The starting design is an 89-residue minibinder that lays its first two helices against a mostly helical face of PSB27-H1, a chloroplast photosystem II repair protein from Arabidopsis thaliana. All structures and binding effects described here come from computation, not from experiment.

Target sequence: AEDEEYIKDTSAVISKVRSTLSMQKTDPNVADAVAELREASNSWVAKYRKEKALLGKASFRDIYSALNAVSGHYVSFGPTAPIPAKRKARILEEMETAEKALTRGR

Starting binder sequence: EKKINVFESRGQFPKILKRLIKEGVDYDKADLLKWIYIKVGLDLVIELGSDEITYDDIHKKMVEVFKKRGLSEEDLKLLMKIVKEIINQ

Structure prediction before any mutation:
Amino acid sequence: AEDEEYIKDTSAVISKVRSTLSMQKTDPNVADAVAELREASNSWVAKYRKEKALLGKASFRDIYSALNAVSGHYVSFGPTAPIPAKRKARILEEMETAEKALTRGR
Amino acid sequence: EKKINVFESRGQFPKILKRLIKEGVDYDKADLLKWIYIKVGLDLVIELGSDEITYDDIHKKMVEVFKKRGLSEEDLKLLMKIVKEIINQ
Repeated sequence: AEDEEYIKDTSAVISKVRSTLSMQKTDPNVADAVAELREASNSWVAKYRKEKALLGKASFRDIYSALNAVSGHYVSFGPTAPIPAKRKARILEEMETAEKALTRGR
Repeated sequence: EKKINVFESRGQFPKILKRLIKEGVDYDKADLLKWIYIKVGLDLVIELGSDEITYDDIHKKMVEVFKKRGLSEEDLKLLMKIVKEIINQ
């Protein structure tokens, strides 16, 4: 039950990262999407930081790190500043790795 | 002495990145140093069993991590100076 909720919530955050990073910089909704991602990230951290067993999981550690990297970019450079293509590719690769760990219960 | 909550202080991470870049650190390196700091915070929560950690806890672990990874003492000094300044704000 709690594993299912964690998987569901974490998958939703991964999807939000993917959709936000896929937006063209000229999309008028990009600033709102970045704000929504920040809110979703903060909510996810607040909810799951309390689960001691999750802190050691690869999925938690990878998502937490990736969320902070994405958030850090937009705070530093603004919501319309594109993440460099090479870094975006690495973040998306990290998301895929985290998703695989998540489905394996890791 | 002064304790910070690892999760509630995550707003400091973009400030650390910005300060490193301002000091002339390449973006990719600055991001790596910030990333290591983030992971150290998580490791300390697990090791100490508490969300509340001190600057001294962080510094000791960072020294250990930089030594193990073969990273430069110069980068460690700069990063930890910035971390200390931000924590004390």

On the binder's first helix, F7 rests against target V45, R49, L55 and Y64, while R10 hydrogen-bonds to target N42 and N68. On its second helix, I38 and L42 meet target Y64, and Y27 reaches target H73, F77 and R87. Acidic binder residues form salt bridges with the target's arginines: E8 and D51 with R49, D43 with R61, and D28 and D31 with R87. This design is the first baseline, and only a step that outscores the baseline replaces it.

Step 1 changes the binder's Q to V at position 12, W to L at position 35 and D to A at position 43. Predicted affinity holds about level, so the baseline stays. The hydrogen bond to target S65 and the salt bridge to target R61 disappear, while contacts form elsewhere with target S76, F77 and P84. Either the lost bonds matter little or the gains offset them.

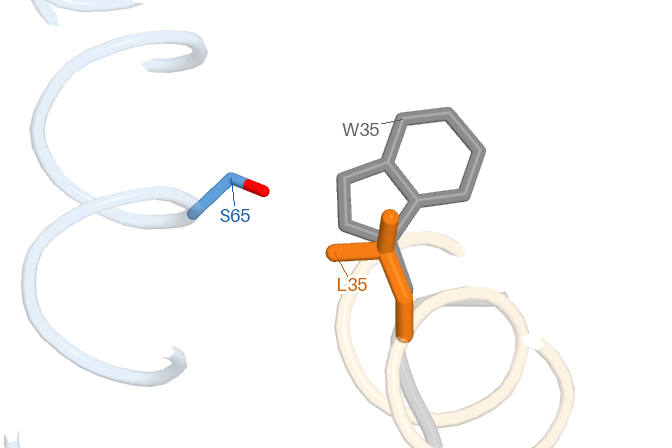
W to L at position 35 beside target S65, with the old side chain gray, the new one orange and target residues blue. Here and below, any dashes link polar atoms that lie close in one sampled model; the discussion ignores those that don't recur across predictions.

Step 2 combines N to Y at position 5, R to V at position 10 and I to M at position 38. Predicted affinity falls sharply, and the binder has no reliable placement. Valine cannot reproduce arginine's hydrogen bonds to target N42 and N68, a plausible cause, though the three substitutions cannot be separated.

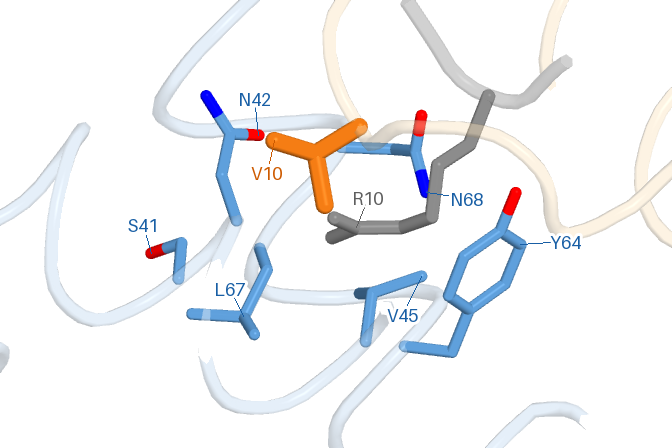
R to V at position 10 near target N42, V45, Y64 and N68, with the old binder laid onto the new pose.

Step 3 makes N to E at position 5, F to P at position 7 and D to V at position 28. The result is far inferior by the score, with an uncertain pose. Proline removes the ring that lay against target V45 and Y64 and may distort the helix, while valine cannot form a salt bridge with target R87. Either could contribute.

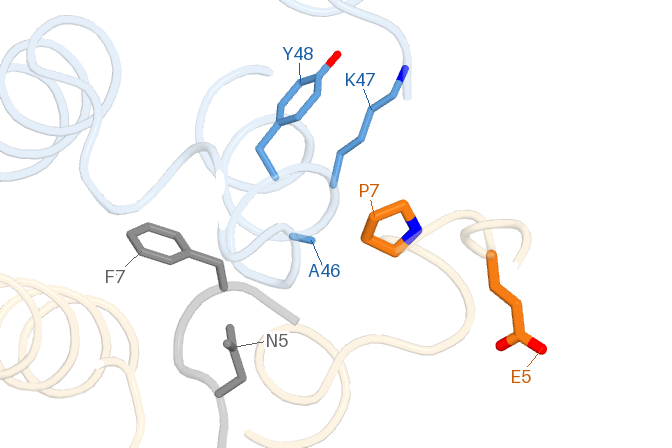
F to P at position 7 and N to E at position 5, with target A46, K47 and Y48 and the old binder laid onto the new pose.

Step 4 brings G to L at position 11, W to D at position 35 and I to T at position 38. Predicted affinity rises greatly, and this becomes the baseline. Binder L11 only grazes target N42, D35 keeps the hydrogen bond to target S65 despite lying near the like-charged target E94, and T38 still meets target Y64 and N68. Contacts are added with target H73, S76 and F77. Replacing glycine may steady the first helix, and smaller side chains may let the second settle closer, but no single substitution can take the credit.

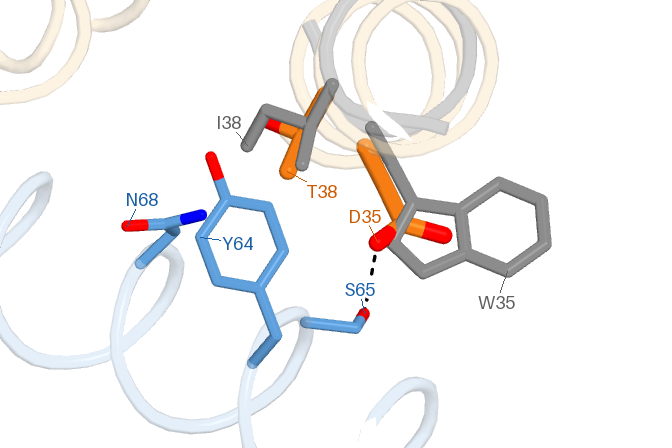
I to T at position 38 and W to D at position 35, with target Y64, S65 and N68.

Step 5, K to N at position 34, is predicted to impair binding and is dropped. Lysine hydrogen-bonds to the backbone of target N68, whereas the shorter asparagine merely brushes target R87. New salt bridges from binder D35 to target R90 and from binder K39 to target E94 apparently fail to compensate.

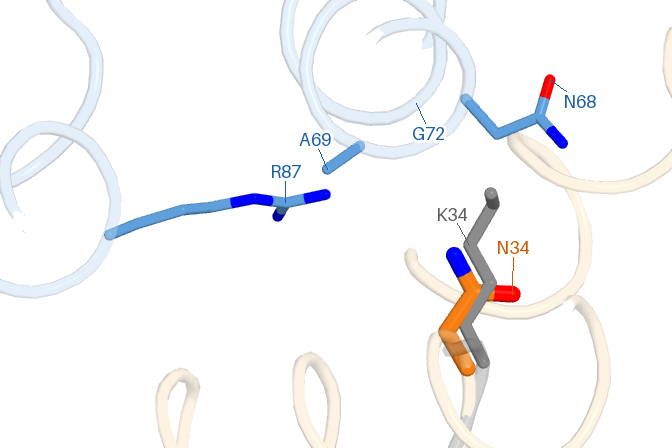
K to N at position 34, with target N68, A69, G72 and R87.

With R to Y at position 10 in step 6, predicted affinity falls steeply. Arginine bonds to target N42 and N68 and lies along target V45 and Y64; tyrosine makes only glancing contact with target Y64 and N68. This lone substitution suggests that the site suits a long, flexible side chain tipped with hydrogen-bond donors, which a rigid ring imitates poorly.

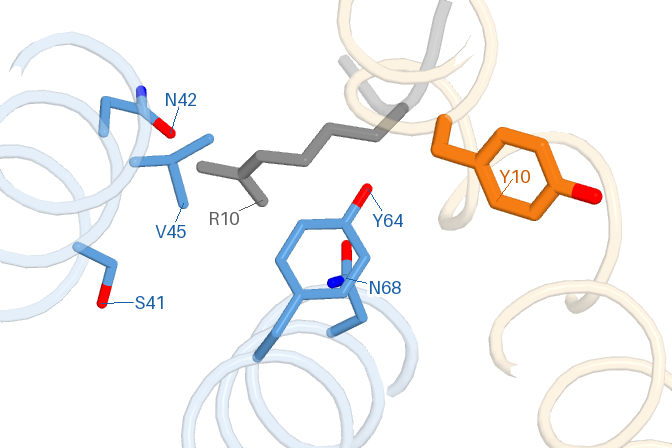
R to Y at position 10, with target N42, V45, Y64 and N68.

Step 7 introduces F to Q at position 7, P to F at position 14 and D to Y at position 43. The design is inferior by the score. Binder Q7 trades aromatic packing for a backbone hydrogen bond with target R49, F14 shifts toward target N68 and S71, and Y43 gives up the pairing with target R61. Binder R10 also loses its bond to target N42, so the cost may be spread widely.

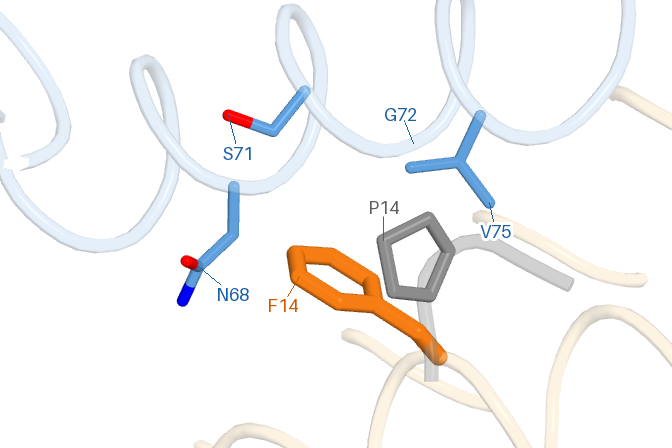
P to F at position 14, with target N68, S71, G72 and V75.

Step 8, L to W at position 42, is predicted to impair binding severely. Leucine fits among target F60, R61 and Y64, and with tryptophan no dependable pose emerges. The likely reading is that this patch has too little room for a double ring.

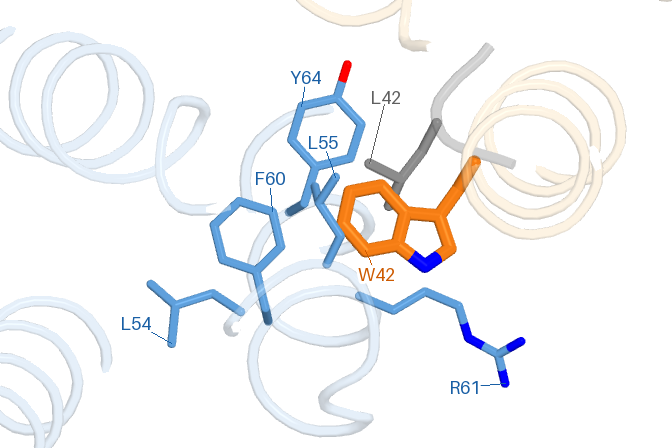
L to W at position 42, with target L55, F60, R61 and Y64.

Step 9 substitutes K to T at position 18, and the score hardly moves. Threonine hydrogen-bonds to target S76, which lysine simply leans on, but some packing against target Y64, H73 and F77 is lost elsewhere. A new hydrogen bond need not bring a net gain, and the baseline keeps lysine.

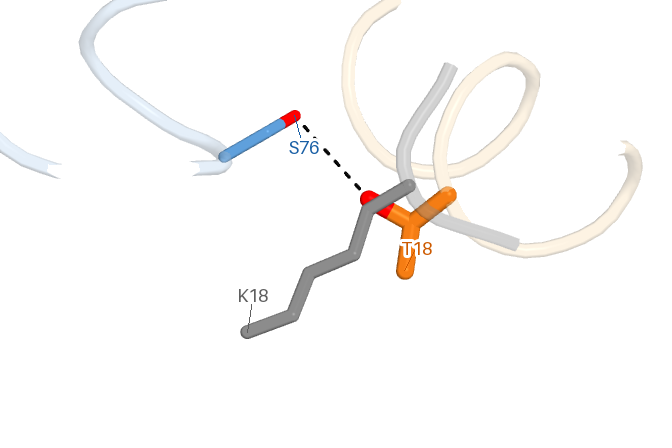
K to T at position 18, with target S76.

Step 10, K to Q at position 34, leaves predicted affinity about the same and is not adopted. Glutamine exchanges the bond to the target N68 backbone for one to target R87. The surrounding changes match those in step 5, so glutamine's extra reach, which preserves a hydrogen bond to the target, may explain why it fares better than asparagine did there.

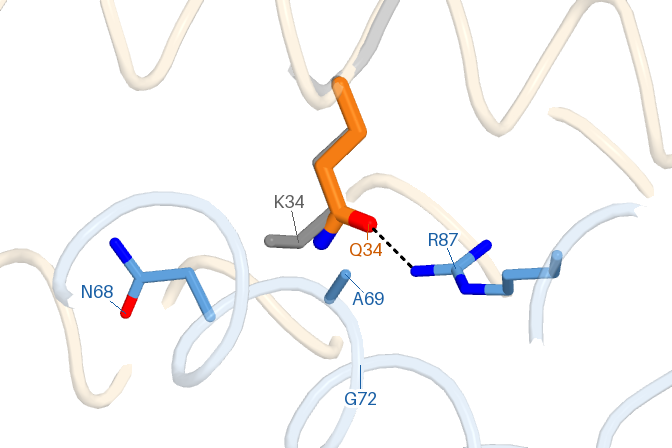
K to Q at position 34, with target N68, A69, G72 and R87.

Step 11 joins R to Q at position 10, Y to D at position 27, T to Q at position 38 and D to K at position 43. It is far inferior by the score, and the binder cannot be placed with confidence. Losing binder R10 again accompanies a large drop, although a lysine facing target R61 could add repulsion.

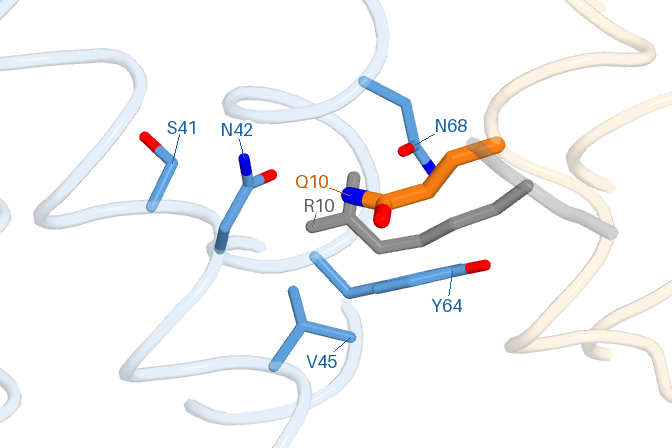
R to Q at position 10, with target N42, V45, Y64 and N68.

Step 12 makes Y to E at position 27, with essentially no change in predicted affinity. Tyrosine hydrogen-bonds to target H73 and R87 and nestles against target F77 and P84, while glutamate scarcely reaches this patch. Salt bridges rearrange, with binder D28 turning from target K86 to target R87, but the contacts do not clearly explain the tolerance. Tyrosine stays.

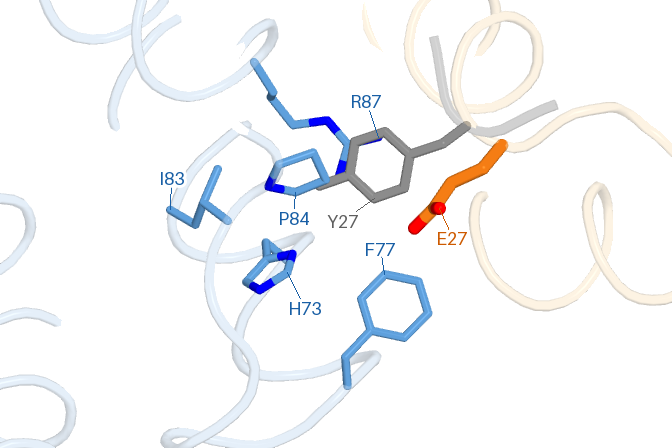
Y to E at position 27, with target H73, F77, P84 and R87.

Step 13, D to E at position 51, is predicted to improve binding and is carried forward. In this binder loop, aspartate pairs with target R49 and K52, whereas glutamate pairs with target R49 alone. The longer side chain may reach that arginine with better geometry, though the contacts do not establish this.

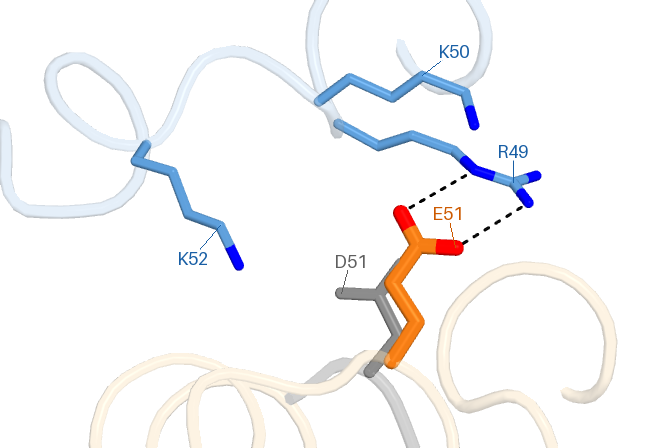
D to E at position 51, with target R49, K50 and K52.

Step 14 groups K to N at position 34, I to V at position 36, I to V at position 53 and T to S at position 54. Predicted affinity falls. Position 34 loses its bond to the target N68 backbone, and binder D35 lets go of target S65. The other three positions make no lasting target contact before or after. The result echoes step 5, although indirect effects from those three remain possible.

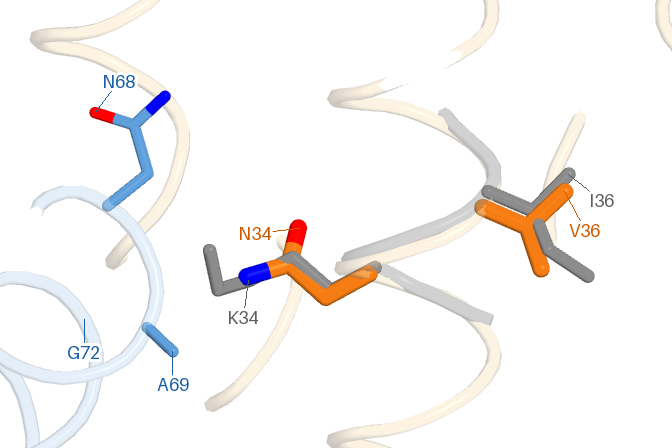
K to N at position 34 and I to V at position 36, with target N68, A69 and G72.

Step 15, E to Y at position 23, roughly ties with the baseline, which stands. Neither side chain at this loop position engages the target steadily, which fits the indifference.

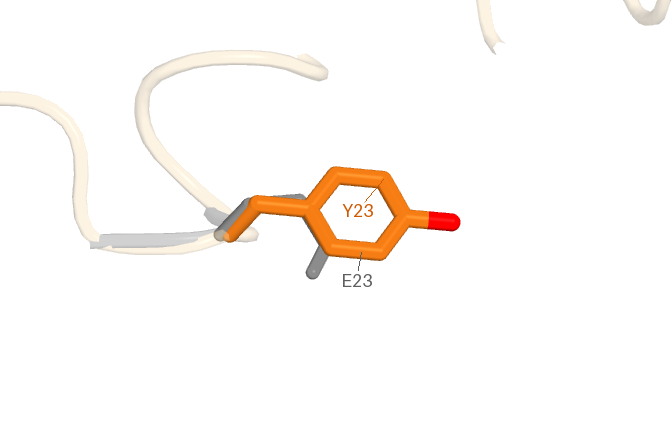
E to Y at position 23, with no target residue close enough to be drawn.

Step 16 applies I to P at position 21, E to Y at position 23, K to N at position 34 and S to D at position 50. The design is superior by the score, and all four substitutions enter the baseline. Here binder N34 does hydrogen-bond to the target N68 backbone, while binder R10 gains packing against target N68 and binder K15 against target V75. The three new loop residues make no steady target contact, and proline gives up isoleucine's contact with target F77. They may adjust how the helices sit so that asparagine can reach. A substitution that costs something alone can thus belong to a favorable combination.

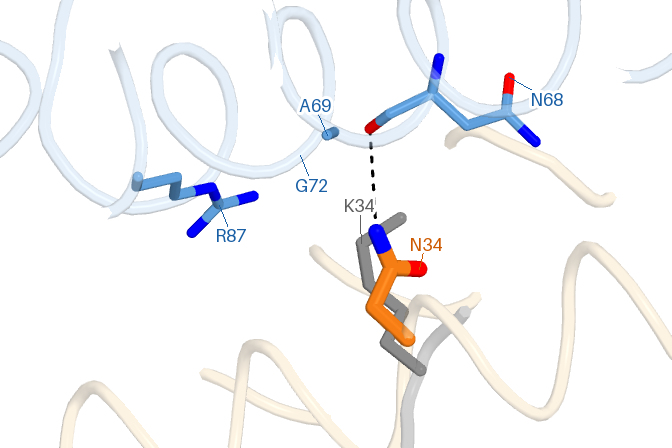
K to N at position 34, with target N68, A69, G72 and R87.

After Y to P at position 27 in step 17, predicted affinity falls. Tyrosine's contacts with target H73, F77, P84 and R87 shrink to a faint touch on the last of these. Because glutamate was tolerated here, the missing ring is probably not the whole cause; proline also lacks a polar side chain and may alter the binder's backbone.

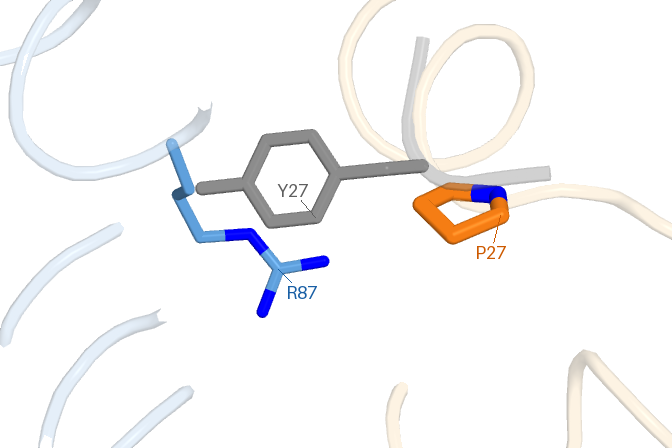
Y to P at position 27 near target R87, with the old binder laid onto the new pose.

Step 18 tries D to E at position 43, K to E at position 68, S to P at position 72 and L to I at position 79. Predicted binding is little altered, and none is kept. Binder E43 preserves the salt bridge to target R61, and the other three positions lie outside the interface.

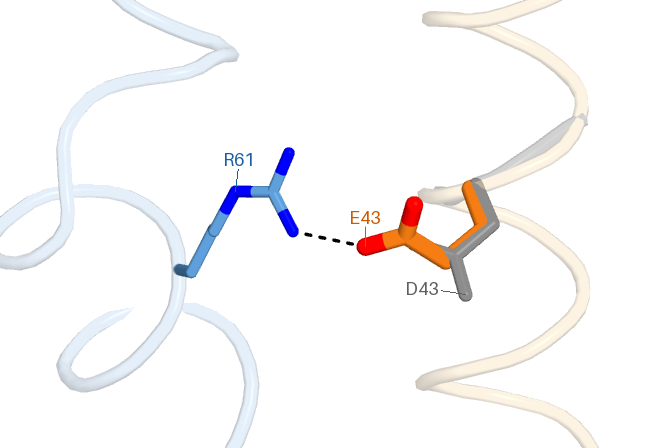
D to E at position 43, with target R61.

Step 19 combines E to K at position 8, L to D at position 11, Y to D at position 27 and R to K at position 69. Together they are predicted to impair binding. Binder D11 and D27 form salt bridges with target R38 and R87 respectively, but binder K8 now sets a positive charge beside target R49. Hydrogen bonds to target K52 and the target N68 backbone also vanish, and these penalties may outweigh the new pairings.

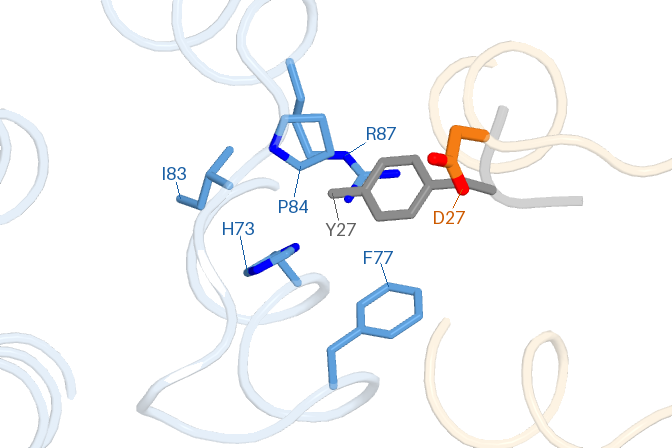
Y to D at position 27, with target H73, F77, P84 and R87.

The best design overall comes from step 16 and also carries the substitutions of steps 4 and 13. It is far superior to the start by the score, and its interface is predicted with confidence.

Final binder sequence: EKKINVFESRLQFPKILKRLPKYGVDYDKADLLNDIYTKVGLDLVIELGDEEITYDDIHKKMVEVFKKRGLSEEDLKLLMKIVKEIINQ

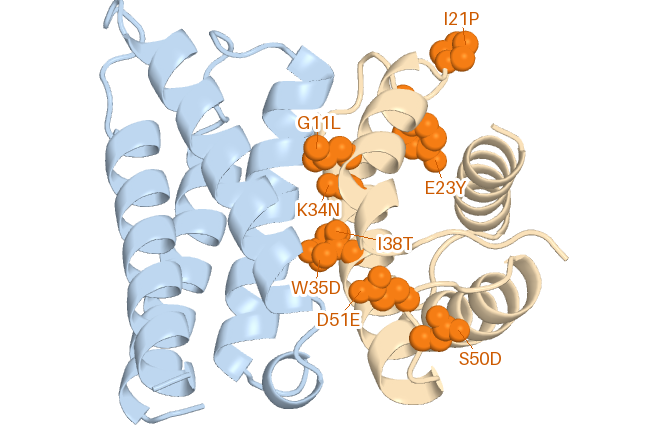
The whole final complex, with the target pale blue, the binder pale orange and side chains that differ from the start as orange spheres.

Against this target, the predictions most clearly favor arginine at binder position 10, bonding to target N42 and N68, and a leucine-sized hydrophobic residue at position 42, beside target L55, F60, R61 and Y64. Phenylalanine at position 7 appears to support this core, though it was only replaced alongside other substitutions. The favored design also has acidic residues at positions 8 and 51 facing target R49, with glutamate preferred at 51, and a polar side chain at position 34 that can reach a hydrogen-bond partner. Leucine at 11 and small polar residues at 35 and 38 are favored as a group. Tyrosine at 27 covers the patch around target H73 and R87, although glutamate scores similarly, and the salt bridge from position 43 seems dispensable. The predictions argue against replacing binder R10, putting a bulky ring at 42, placing proline at 7 or 27, and, more tentatively, turning positive charges toward the target's arginines.